Q: The target is the bacterial TdcF protein: MVFISGQLPINPATGEMPEGVSAQTEQSLKNLEAILNEAGCTFDNVVKSTCYLADMSYFGEMNAVYGKYFKGDYPARAAFAVKELPKKALVEIEMIAAK

The starting antibody Fv has heavy (HC) and light (LC) chains, each numbered sequentially: VH: EVQLVQSGAEVKKPGASVKVSCKASGYTSTEYYIYWVRQAPGQGLEWIGEIFPKNGKANFNEKFKSRATLTVDTSTSTAYLELSSLRSEDTAVYYCARGSNLTYWGQGTLVTVSS VL: DIQMTQSPSSLSASVGDRVTITCKASQNIDDFLAWFQQKPGKAPKGLIYSASSLESGVPSRFSGSGSGTDFTLTISSLQPEDFATYYCQQDLLSALTFGQGTKVEIK

All structures and binding outcomes here are computed, not measured.

Up, down, or flat: predicted binding after LC Leu92→Asp?

A: Down, by a lot. In CDR-L3, the leucine rests against target Pro86 and forms a backbone hydrogen bond with target Lys87. The aspartate design has no reliable pose, but a charge probably suits the nonpolar proline ring poorly. The starting design stays.

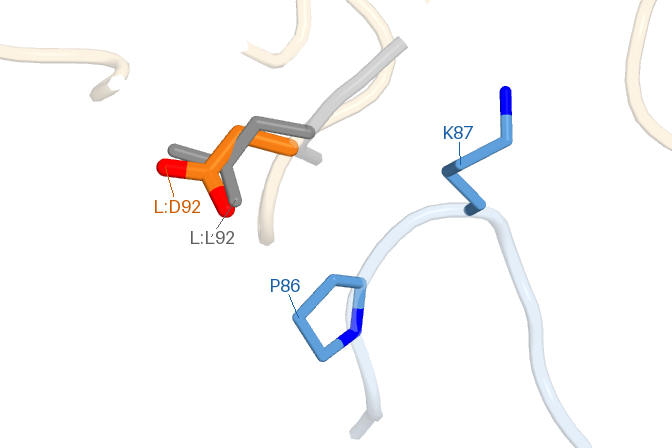
LC Leu92→Asp beside target Pro86 and Lys87, with the old side chain gray, the new one orange and target residues blue. In every panel, a dashed line is a polar contact in that particular model; a bond that most other predictions lack is treated as absent in the text.

Q: If the HC Tyr33→Trp/LC Tyr49→Asn design were made, would it lose grip on the target?

A: No, its predicted grip would tighten. In CDR-H1, tryptophan keeps tyrosine's contact with target Lys88 while offering a broader ring. In the LC framework, Tyr49 lies against target Thr14 and Gly15; asparagine keeps the glycine contact and hydrogen-bonds to the threonine's backbone. Either replacement could be responsible, and both carry forward as the best design so far.

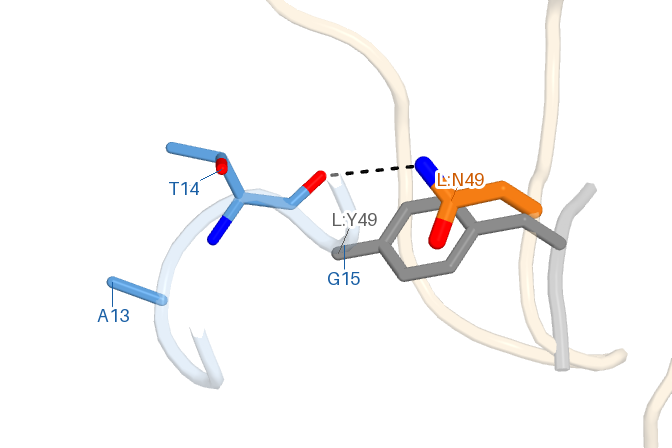
LC Tyr49→Asn with target Ala13, Thr14 and Gly15.

Q: Building on that, is binding gained or reduced with HC Asn101→Thr/LC Phe32→Tyr?

A: Greatly reduced, in the prediction. HC Asn101 in CDR-H3 hydrogen-bonds to target Lys87 and the Gly15 backbone. Threonine merely leans on target Glu16, and neighboring HC Ser100 also loses its bond to target Lys87. Either ring at LC 32 covers target Leu8, Pro86 and Lys87, so the HC replacement is the likelier cause. Neither is kept.

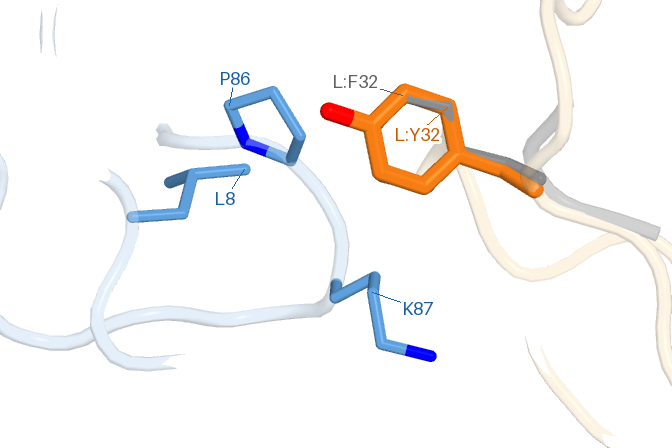
LC Phe32→Tyr with target Leu8, Pro86 and Lys87.

Q: How would HC Glu31→Val/HC Gly99→Asn change the interaction?

A: It would be expected to weaken it severely, so both are dropped. HC Glu31 in CDR-H1 hydrogen-bonds to the backbone of target Gly20 and Val21, while HC Gly99 in CDR-H3 grazes target Glu19. Valine has no polar side chain, and asparagine may crowd the glycine's space, but the new pose is too uncertain to tell.

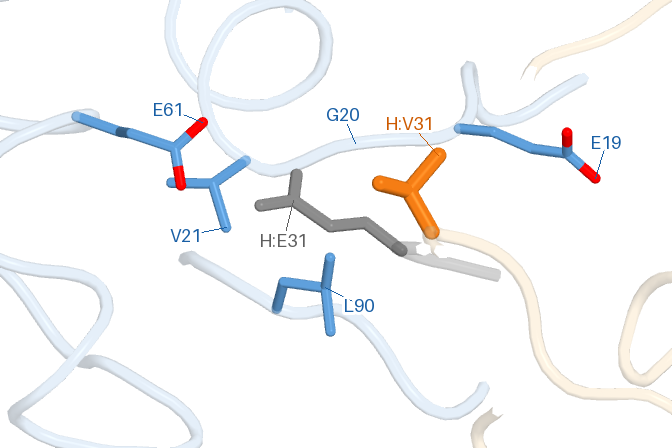
HC Glu31→Val, laid onto the earlier design's pose, with target Gly20, Val21 and Glu61.

Q: Does binding go up, go down, or stay flat after HC Ser29→Asn?

A: Up, as modelled, making this the best design so far. The CDR-H1 serine has no lasting target contact, and asparagine only brushes target Glu19. Elsewhere, HC Asn55 gains a hydrogen bond to target Tyr58, so the benefit may be indirect, through how the loops settle.

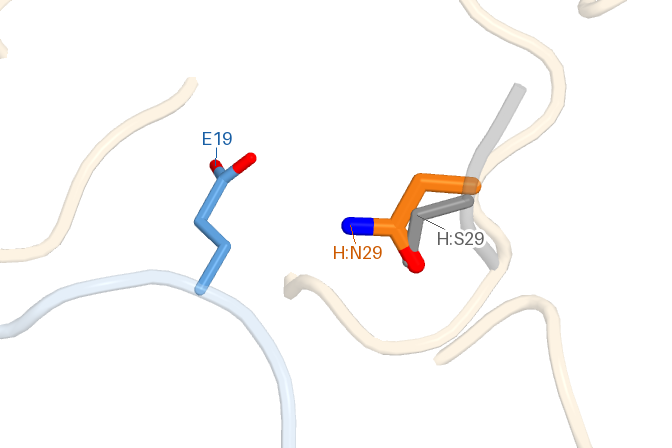
HC Ser29→Asn with target Glu19.

Q: Would a design with LC Leu93→Phe lose grip?

A: No, its computed grip stays about the same. Both side chains at this CDR-L3 position only skim target Glu84, apparently leaving the larger ring little to hold. The replacement is not adopted.

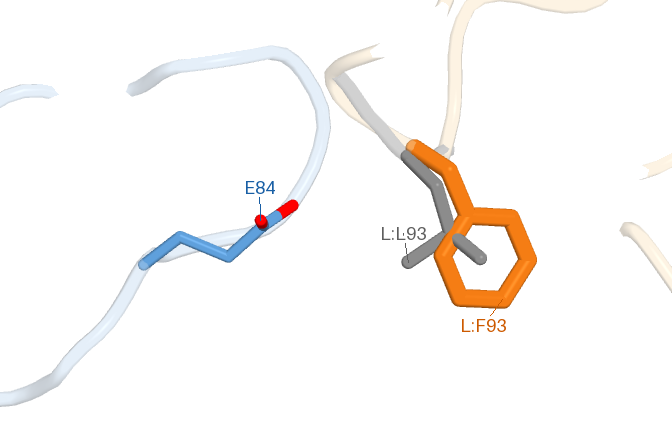
LC Leu93→Phe with target Glu84.

Q: Is binding gained or reduced with HC Lys57→Asp/HC Arg98→Asn/LC Phe32→Val/LC Ser50→Gln?

A: Predicted binding is sharply reduced. Replacing HC Arg98 in CDR-H3 removes a salt bridge to target Glu19. In CDR-L1, the small valine reaches target Lys87 but no longer Leu8 or Pro86. HC 57 and LC 50 make marginal contact at most, before or after. The lost charge pair and ring are plausible causes, though neither is isolated, and all four replacements are discarded.

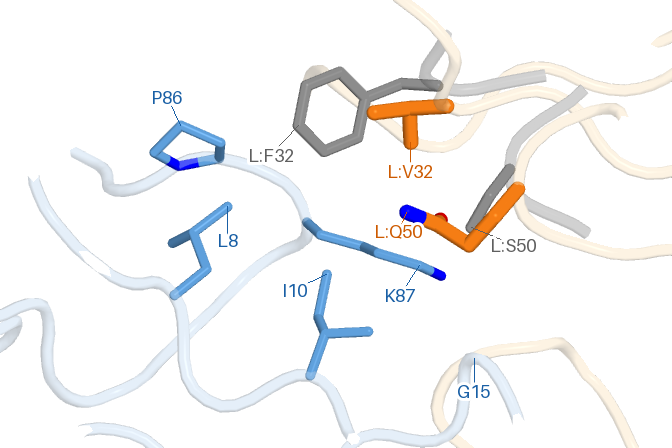
LC Phe32→Val/LC Ser50→Gln with target Leu8, Ile10, Gly15, Pro86 and Lys87.

Q: How would LC Asp30→Glu/LC Leu93→Phe change the interaction?

A: It likely wouldn't change it, according to the prediction. Neither acid at LC 30 in CDR-L1 steadily reaches the target, and LC 93 remains at the fringe of target Glu84. The best design so far stands.

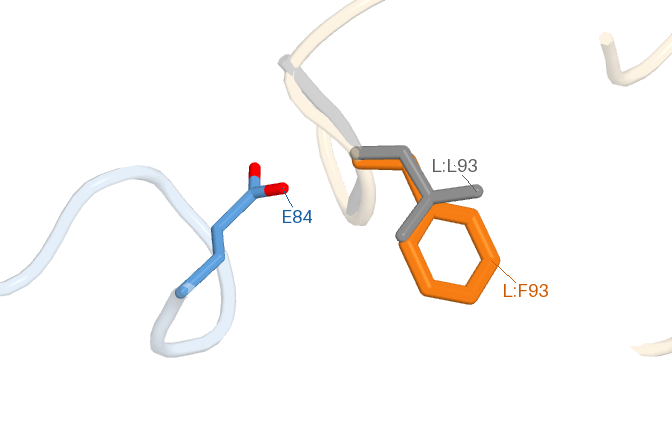
LC Leu93→Phe beside target Glu84.

Q: Up, down, or flat: binding after HC Tyr35→His/HC Lys54→Glu/HC Gly99→Arg/HC Ser100→Asp?

A: Far down in the prediction, and none is kept. HC Ser100 hydrogen-bonds to target Lys87 and the Met17 backbone; aspartate loses both bonds and sits near target Glu19, where repulsion is likely. In CDR-H2, reversing the charge at HC 54 trades a salt bridge with target Glu61 for a hydrogen bond to target Tyr58. HC His35 loses tyrosine's faint touch on target Lys88, and HC Arg99 now lies against that lysine, evidently without compensating.

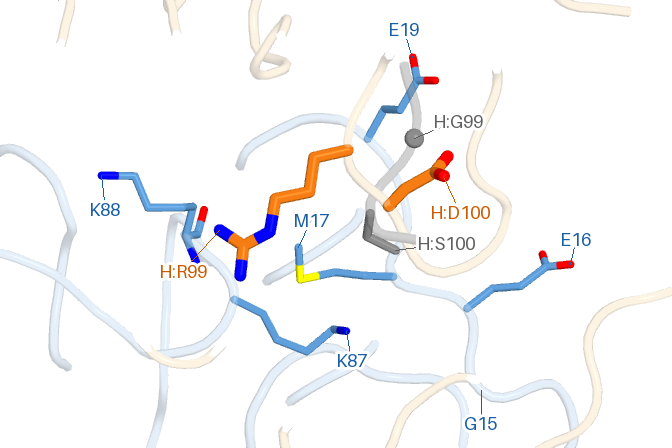
HC Ser100→Asp/HC Gly99→Arg with target Met17, Glu19, Lys87 and Lys88.

Q: If HC Phe52→Tyr/HC Ser100→Arg/LC Asp91→Glu/LC Leu93→Ser were made, would the design lose grip?

A: Yes, its modelled grip would loosen drastically, so the set is dropped. Beforehand, HC Phe52 sits against target Tyr58 and Leu90, HC Ser100 bonds to target Met17 and Lys87, and LC Asp91 forms a salt bridge with that lysine. LC Leu93 is peripheral. Longer side chains may not fit around the lysine, but no dependable pose emerges to show it.

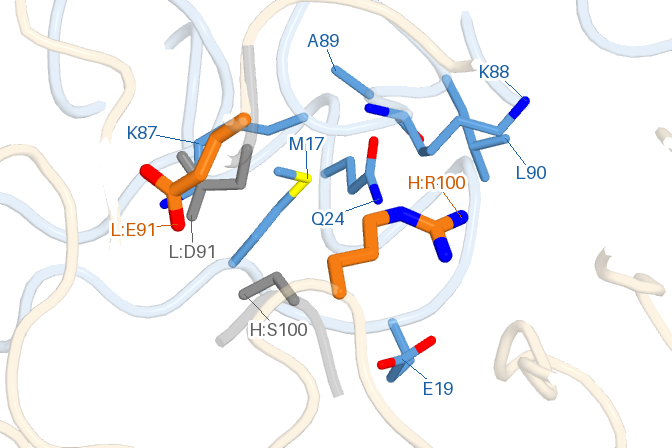
HC Ser100→Arg/LC Asp91→Glu with target Met17, Glu19, Lys87 and Lys88.

Q: Is binding gained or reduced with HC Asn59→Gln/HC Asn101→Asp?

A: Heavily reduced, as computed. HC Asp101 gains a salt bridge to target Lys87 but gives up asparagine's hydrogen bonds to target Gly15 and Glu16, while HC Ser100 loses its bonds to target Met17 and Lys87. HC 59 in CDR-H2 only grazes target Lys88 either way. The hydrogen-bond network seems worth more than the added charge pair, and neither replacement stays.

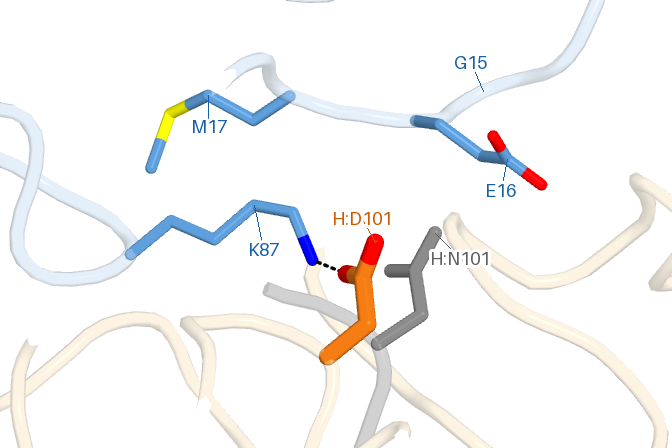
HC Asn101→Asp with target Gly15, Glu16, Met17 and Lys87.

Q: How would HC Glu31→Leu/HC Asn59→Ile/LC Asp91→Gly/LC Leu93→Ile change the interaction?

A: It is predicted to weaken it greatly. Glycine at LC 91 loses both the salt bridge and the backbone hydrogen bond to target Lys87. Leucine at HC 31 removes a like charge near target Glu61 and still holds target Gly20, but lets go of Val21. The salt bridge from HC Lys54 also disappears. Both isoleucines stay marginal, which suggests the other replacements matter more. None carries forward.

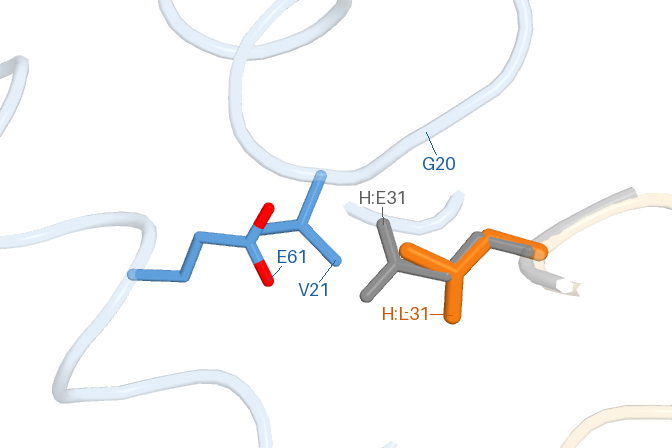
HC Glu31→Leu with target Gly20, Val21 and Glu61.

Q: Up, down, or flat with HC Tyr32→His/HC Trp33→Gly/HC Tyr35→Gln/HC Arg98→Asn?

A: Predicted binding is down. Glycine removes the ring lying against target Lys88, and HC Asn98 loses the salt bridge to target Glu19. New contacts may soften the loss: HC His32 hydrogen-bonds to target Glu19 and the Gly20 backbone, and HC Gln35 settles against target Lys88. The best design so far is unchanged.

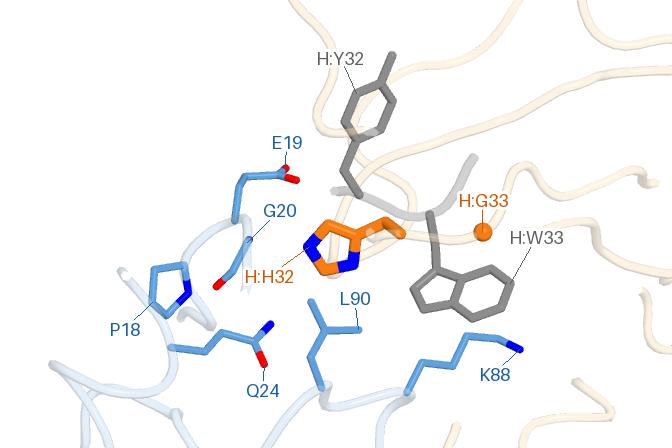
HC Tyr32→His/HC Trp33→Gly with target Glu19, Gly20, Lys88 and Leu90.

Q: Would the HC Pro53→Val/LC Phe32→Tyr/LC Leu93→Phe/LC Ala95→Pro design lose grip?

A: No, its predicted grip would tighten, and all four join the best design so far. The contacts don't readily explain why. LC Tyr32 covers the same target residues as phenylalanine, LC Phe93 remains peripheral, and HC 53 and LC 95 have no steady contact before or after. Elsewhere, HC Tyr35 closes against target Lys88, while LC Ser94 loses a hydrogen bond to target Glu84. Proline restricts the backbone, so removing one and adding another may reshape the loops.

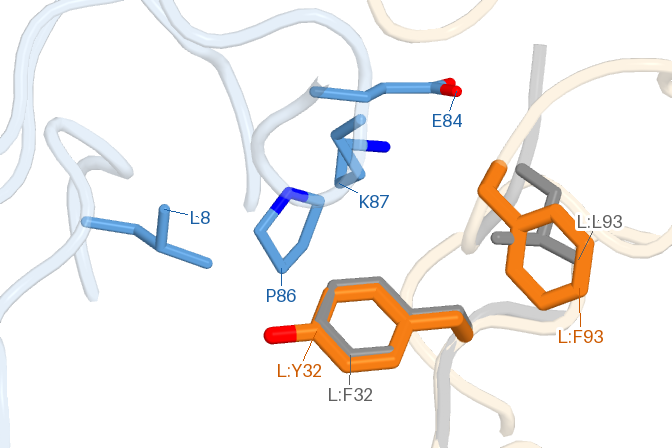
LC Phe32→Tyr/LC Leu93→Phe with target Leu8, Glu84, Pro86 and Lys87.

Q: Is binding gained or reduced with HC Tyr35→Arg/HC Gly99→Asn?

A: Modelled binding is much reduced, so neither is kept. HC Arg35 still contacts target Lys88, but brings a positive charge to a positive partner. HC Asn99 skims target Met17 and Glu19, while adjacent HC Ser100 stops resting against that methionine. Repulsion or a disturbed CDR-H3 could each contribute.

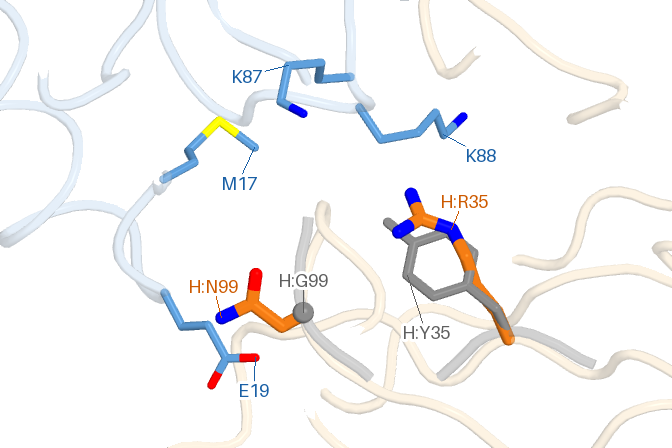
HC Tyr35→Arg/HC Gly99→Asn with target Met17, Glu19, Lys87 and Lys88.

Q: How would HC Asn101→Arg/LC Phe93→Ser change the interaction?

A: It would weaken it substantially, by prediction, and both are dropped. Arginine forms a salt bridge with target Glu16 but forfeits asparagine's bonds to target Gly15 and Lys87, and LC Asn49 loses hold of target Thr14 and Gly15. LC 93 stays marginal. Again, a new charge pair seems a poor substitute for a compact hydrogen-bonding amide.

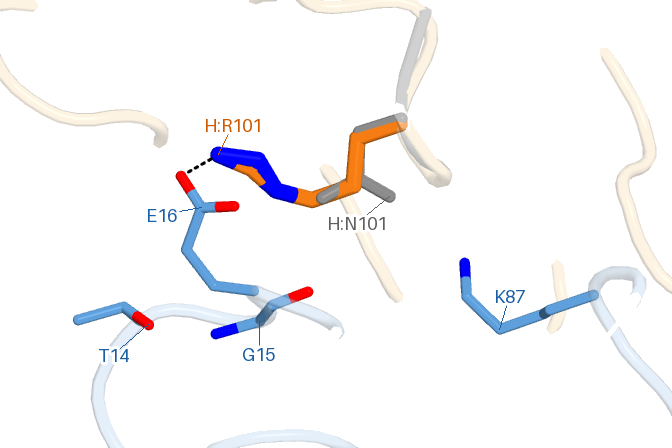
HC Asn101→Arg with target Thr14, Gly15, Glu16 and Lys87.

Q: Which design is best overall?

A: The one carrying HC Ser29→Asn/HC Tyr33→Trp/HC Pro53→Val/LC Phe32→Tyr/LC Tyr49→Asn/LC Leu93→Phe/LC Ala95→Pro. It is predicted to bind far better than the start, with a confidently modelled interface.

Its sequence is: VH: EVQLVQSGAEVKKPGASVKVSCKASGYTNTEYWIYWVRQAPGQGLEWIGEIFVKNGKANFNEKFKSRATLTVDTSTSTAYLELSSLRSEDTAVYYCARGSNLTYWGQGTLVTVSS VL: DIQMTQSPSSLSASVGDRVTITCKASQNIDDYLAWFQQKPGKAPKGLINSASSLESGVPSRFSGSGSGTDFTLTISSLQPEDFATYYCQQDLFSPLTFGQGTKVEIK

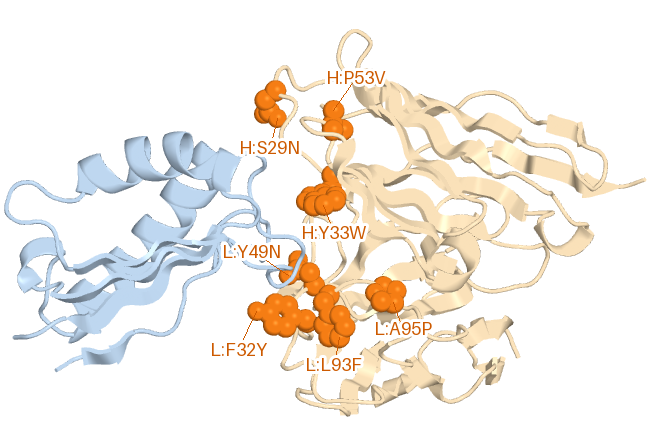
The whole final complex, with the target pale blue, the binder pale orange and side chains that differ from the start as orange spheres.

Q: What does this target want from a binder?

A: The predictions favor a close fit around target Lys87 and Lys88. The first is held by an acid at LC Asp91, an aromatic ring at LC 32, small polar residues at HC Ser100 and HC Asn101, and the backbone of LC Leu92, whose nonpolar side chain meets target Pro86. The second pairs with HC Glu50 and lies against the rings of HC Trp33 and HC Tyr35.

Around this core, they favor positive charges at HC Arg98 and HC Lys54 for target Glu19 and Glu61, a ring at HC Phe52 for target Tyr58 and Leu90, and hydrogen bonds to the target backbone from HC Glu31 and LC Asn49.

They disfavor aspartate at LC 92 and, judging from combined replacements, enlarging HC Gly99, replacing HC Ser100 or HC Asn101, shrinking the contacting rings, or adding like charges near target Glu19 or Lys88. The predicted gains come in designs that keep this core's chemistry, exchanging ring for ring or adjusting the edges and supporting loops.